Side-chain replacements in a nanobody against a Bacillales NUDIX hydrolase

The surface that the nanobody covered on this NUDIX hydrolase from Bacillales consisted mainly of one face of a helix and the loops on either side of it. It was rich in glutamates, with an arginine, an isoleucine and a leucine exposed among them.

Target sequence: MSYIQHMRQLIGSNLLITVGCGVLIEQDNQILLQHRKDHHVWGIPGGVMEPGESFEETAIRETLEETGLSVDNLKLFGIYSGDDGYATYENGDRVYSVQVIFYTHSFSREIAQLTDESHEHRFFSREDLPRLHQHQRRFIDDWVEQVNLPVVK

Starting nanobody (VHH) sequence: EVQLVESGGGLVQPGGSLRLSCAASGVTEEIKIAGWFRQAPGKGREFVATHLLVSVGVRTNYADSVKGRFTISRDNAGNSVYLQMNSLRAEDTAVYYCLFLTMRLGRPRRNSHYWGQGTQVTVSS

Residues are numbered sequentially along each chain, not by an antibody scheme. All structures and binding outcomes described here were computed, and none was measured.

In the starting complex, the binder's CDR1 met target E57 and R61 on the helix, and its framework covered target L64 and E65. CDR2 extended to the target loop from E50 to E53, while CDR3 reached from the helix to the loop around target S70 and D72. Each variant was ranked against the parent, meaning the best design up to that point.

Trial 1. V54E, in CDR2, was predicted to be deleterious. The valine had rested against target G52 and E53, whereas the glutamate variant could not be placed reliably on the target. Repulsion from target E53 was a plausible cause, and valine was retained.

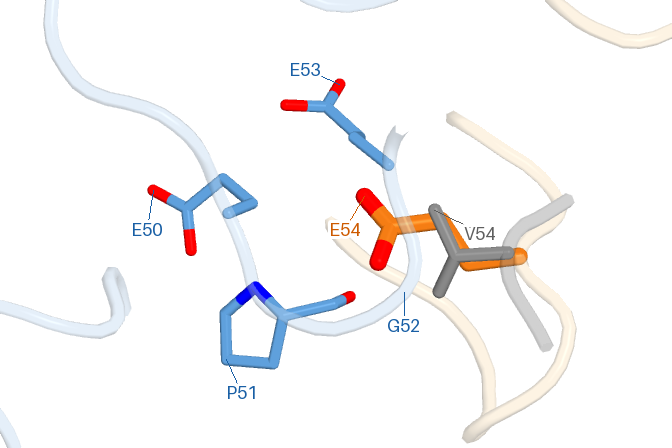
V54E beside target E50, P51, G52 and E53, with the old side chain in gray, the new one in orange and target residues in blue. Only one of the repeated predictions is pictured each time, with dashes for its possible hydrogen bonds; the text goes by what most predictions agree on, which may be fewer bonds.

Trial 2. For R110Y, in CDR3, the prediction was neutral. Neither side chain made a lasting contact with the target, which probably explained the tolerance. Binder H113 gained a contact with target S108, but the parent stayed as it was.

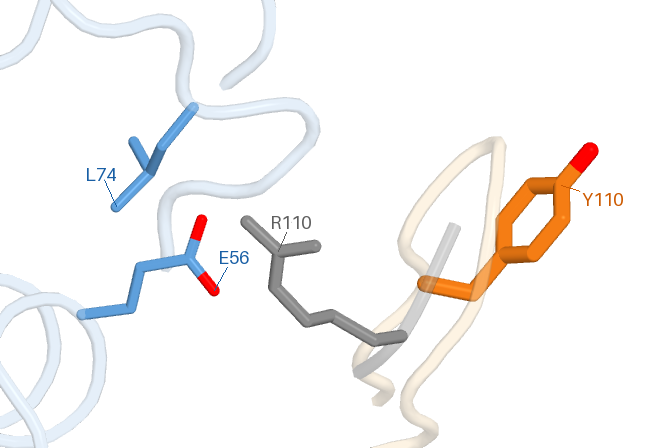
R110Y, shown with target E56 and L74.

Trial 3. The CDR2 replacement S55A was predicted to be neutral. Serine and alanine both merely grazed target G52, suggesting that the hydroxyl contributed little. The replacement was not kept.

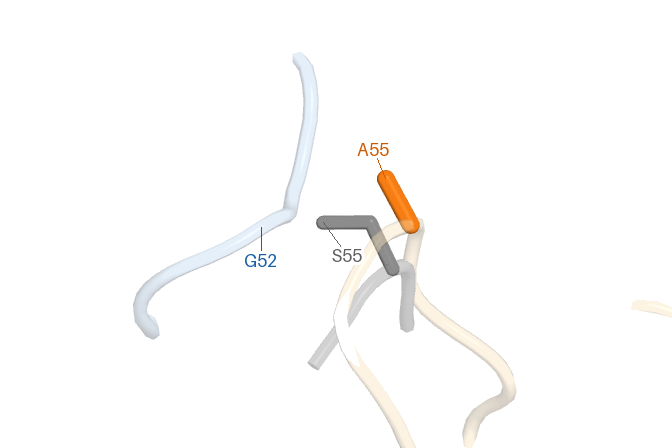
S55A beside target G52.

Trial 4. R109T, in CDR3, was predicted to be beneficial. The arginine had found no stable partner, while threonine lay in light contact with target E56, D72 and N73. Elsewhere, binder R59 gained packing against target P51, binder P108 met target N73, and binder N111 formed a hydrogen bond to target S70. The shorter side chain may have let the loop settle more closely. This variant became the parent.

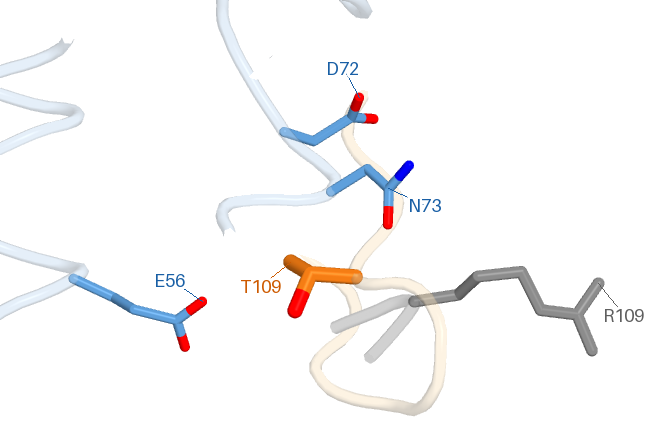
R109T with target E56, D72 and N73.

Trial 5. A strongly deleterious effect was predicted for T50E, in CDR2. The threonine had packed against target E65 and formed a hydrogen bond to it, and the variant had no dependable binding pose. Exchanging a hydroxyl donor for a longer, negatively charged side chain probably turned attraction into repulsion. Threonine stayed.

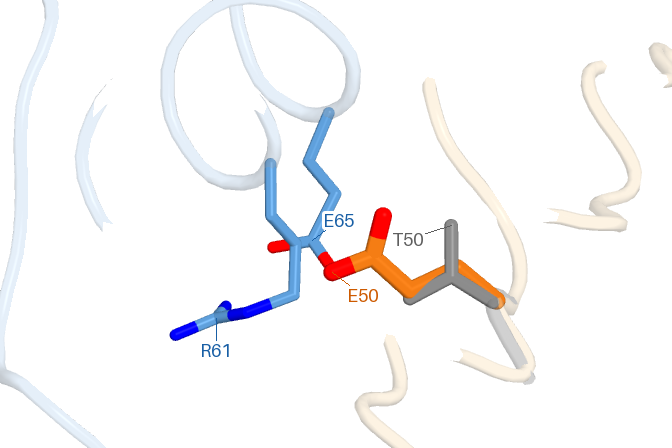
T50E, with the variant laid onto the parent's pose, beside target R61 and E65.

Trial 6. I33D, in CDR1, was predicted to be strongly deleterious. Isoleucine had lain against target R61. Although aspartate could in principle pair with that arginine, the variant's position on the target was uncertain. The site appeared to favor nonpolar packing over a short charged group, and isoleucine was retained.

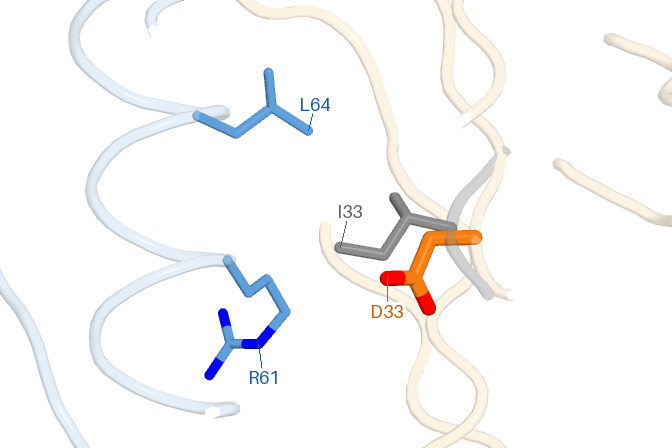
I33D, with the variant laid onto the parent's pose, beside target R61 and L64.

Trial 7. L99M, in CDR3, was neutral in the prediction. Methionine covered target L64 as leucine had, so either hydrophobic side chain seemed adequate. Binder H113 gained a contact with target S108, and binder R59 lost one with target P51. The parent was unchanged.

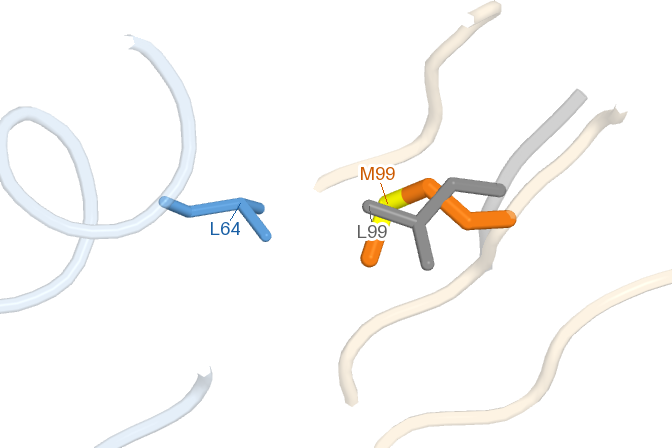
L99M beside target L64.

Trial 8. The CDR2 replacement L52Q was predicted to be strongly beneficial. Leucine had packed against target E53 and R61. Glutamine kept the packing on the arginine and formed hydrogen bonds to both residues. Its amide can donate to a carboxylate and accept from a guanidinium group, which probably suited this oppositely charged pair. Binder V54 lost contact with target E53, while binder H113 gained contact with target S108. L52Q joined R109T in the new parent.

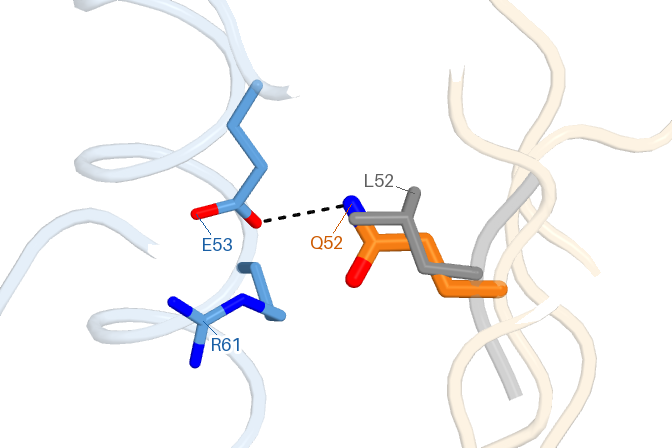
L52Q with target E53 and R61.

Trial 9. R59K, in CDR2, was predicted to be deleterious. Arginine had packed against target E50, formed a salt bridge with it and donated a hydrogen bond to the backbone of target P51. Lysine kept only the packing, and a new contact between binder H113 and target E110 did not compensate. The reach and multiple donors of arginine apparently mattered beyond its charge, and it was retained.

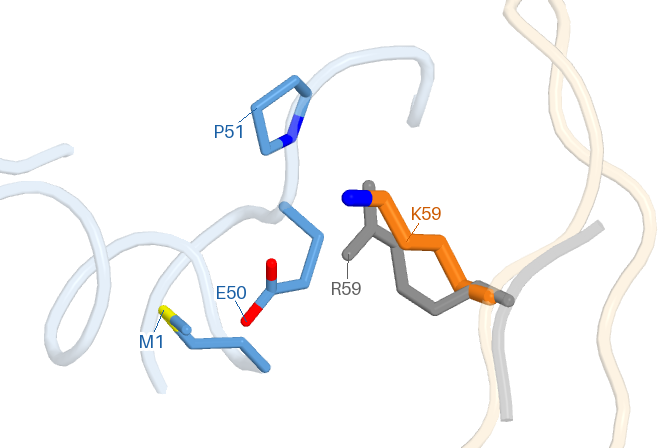
R59K with target M1, E50 and P51.

Trial 10. For L101T, in CDR3, the predicted effect was deleterious. Leucine had brushed target I60, L64 and S70, whereas threonine grazed only L64. Binder I33 also lost its packing on target L64, binder N111 its backbone hydrogen bond to target D72, and binder H113 its contact with target S108. The leucine, which stayed, may have supported its neighbors despite its own light contacts.

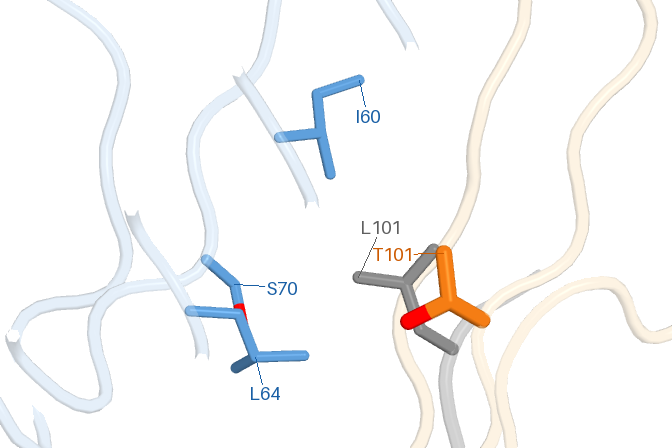
L101T with target I60, L64 and S70.

Trial 11. P108G, in CDR3, was predicted to be deleterious. Proline had only skimmed target N73, while glycine formed a backbone hydrogen bond to it, so the contacts did not explain the result. Greater loop flexibility was one possible cost. The parent kept proline.

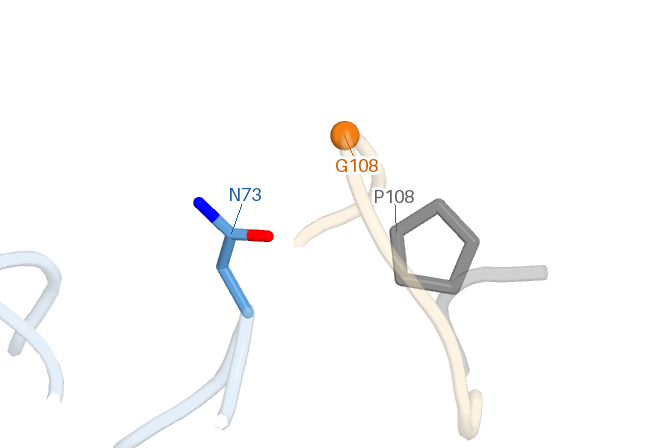
P108G beside target N73, with the parent laid onto the variant's pose.

Trial 12. A deleterious outcome was predicted for T109F, in CDR3. In place of threonine's light contacts with target E56, D72 and N73, the ring packed against target E56 and I60, and binder L101 also settled on I60. However, binder I33 lost contact with target L64, and binder N111 lost its backbone hydrogen bond to target D72. As with arginine, a large side chain here seemed to hinder the fit of other residues. Threonine remained.

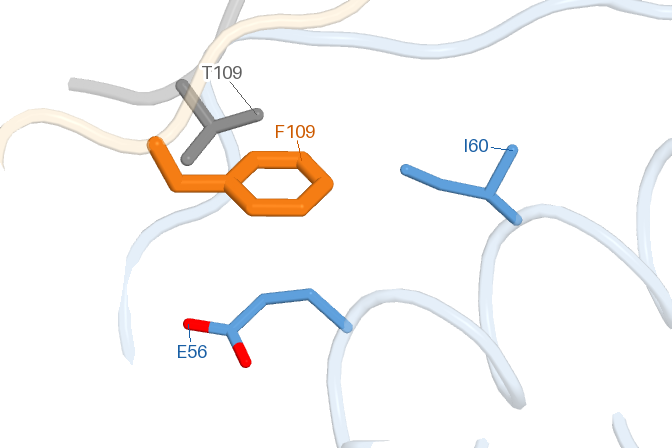
T109F with target E56 and I60.

Trial 13. N111H, in CDR3, was predicted to be deleterious. Asparagine had formed a hydrogen bond to the backbone of target V71 and another, through its own backbone, to target D72. Histidine kept the packing on D72 and reached target I60, but made neither bond. The added packing apparently did not offset that loss, and the variant was set aside.

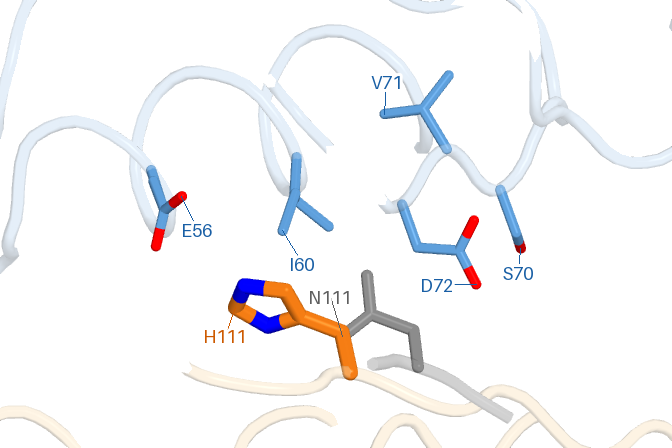
N111H with target E56, I60, S70, V71 and D72.

Trial 14. N111V, at the same position, was predicted to be beneficial. Like histidine, valine packed against target I60 and D72 and gave up the bond to target V71, but it preserved the backbone hydrogen bond to D72. A compact hydrophobic side chain probably reached the isoleucine without displacing the main chain. N111V was carried forward with R109T and L52Q.

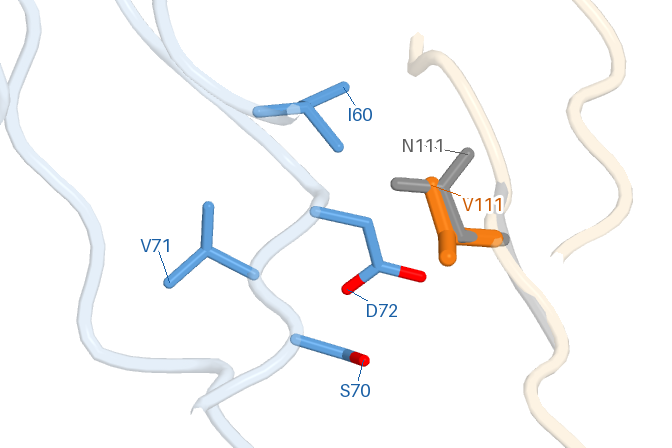
N111V with target I60, S70, V71 and D72.

Trial 15. For Q52E, in CDR2, the prediction was strongly deleterious. Glutamine's hydrogen bonds to target E53 and R61 gave way to a salt bridge with R61 and a close approach of like charges at E53. Binder V111 also lost contact with target I60. Because the two side chains are nearly the same shape, repulsion and the missing donor were the likely causes. Glutamine was kept.

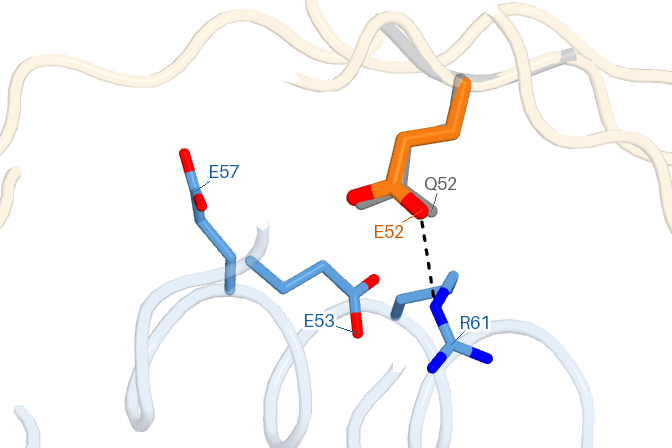
Q52E with target E53, E57 and R61.

Trial 16. R104V, in CDR3, was predicted to be neutral. Neither residue engaged the target consistently, which probably made size and charge unimportant here. The parent was retained.

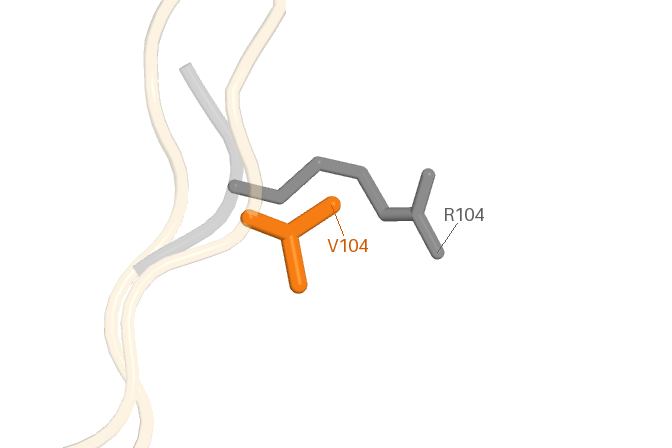
R104V, with no target residue close enough to be drawn.

Trial 17. A neutral result was predicted for H113A, in CDR3. Histidine had packed against target S70 and E110 and formed a hydrogen bond to the latter, whereas alanine scarcely reached S70. Those contacts seemed to add little overall, although histidine stayed in the parent.

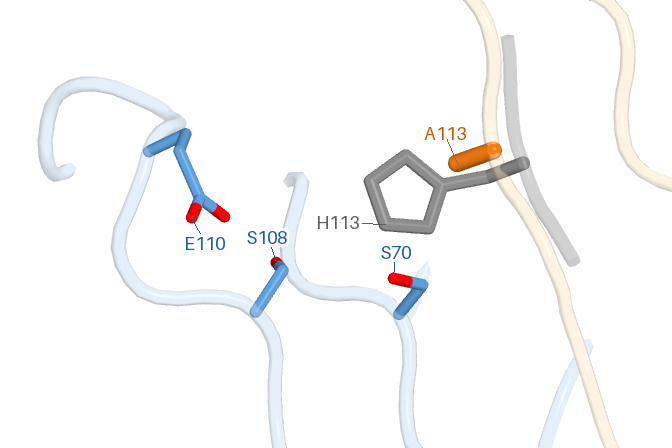
H113A with target S70, S108 and E110.

Trial 18. P108T, in CDR3, was predicted to be neutral. In this parent, proline rested against target N73, which threonine touched only lightly. Together with the glycine result, this suggested that some restraint on the backbone mattered more than the contact. Threonine was not adopted.

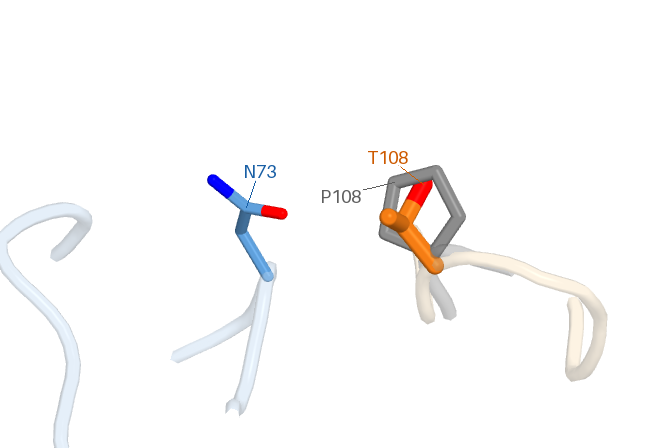
P108T beside target N73.

The best design of the series was the variant from trial 14, carrying L52Q+R109T+N111V. Its predicted binding ranked far above that of the starting nanobody, and its interface was modelled with confidence.

Final sequence: EVQLVESGGGLVQPGGSLRLSCAASGVTEEIKIAGWFRQAPGKGREFVATHQLVSVGVRTNYADSVKGRFTISRDNAGNSVYLQMNSLRAEDTAVYYCLFLTMRLGRPTRVSHYWGQGTQVTVSS

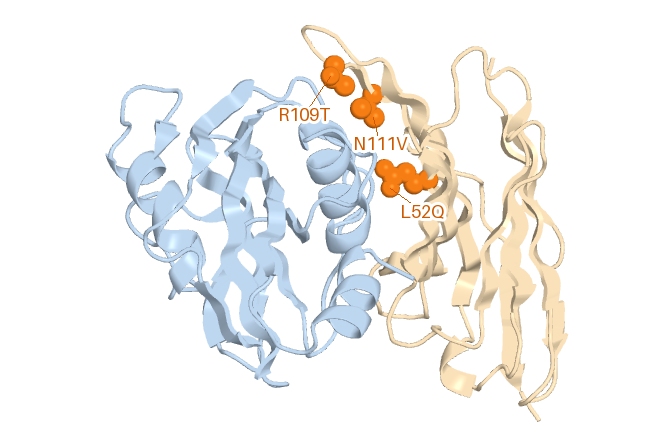
The whole final complex, with the target in pale blue, the binder in pale orange and the side chains of L52Q+R109T+N111V as orange spheres.

Against this target, the predictions favored closely matched polar groups in the binder's CDR2. The largest gain came from a neutral amide at position 52, bridging target E53 and R61. Binder T50 supplied a hydroxyl to target E65, and binder R59 formed a salt bridge with target E50 that lysine did not reproduce. Along the target helix, nonpolar side chains were preferred at binder positions 33 and 101, and either leucine or methionine served at 99. Binder K32, F37, F47, N61 and M103 also contacted the helix, but were never varied.

In the binder's CDR3, the predictions favored compact side chains: threonine at 109, which formed hydrogen bonds to target E56 and N73 in the final model, and valine at 111, which covered target I60 while keeping the backbone bond to target D72. Binder positions 55, 104, 110 and 113 tolerated the replacements tried. The predictions disfavored bulky residues at 109, histidine at 111, glycine at 108 and an acid at 54. Most of all, they disfavored acids at binder positions 33, 50 and 52, even where target R61 offered a positive partner on this otherwise acidic surface.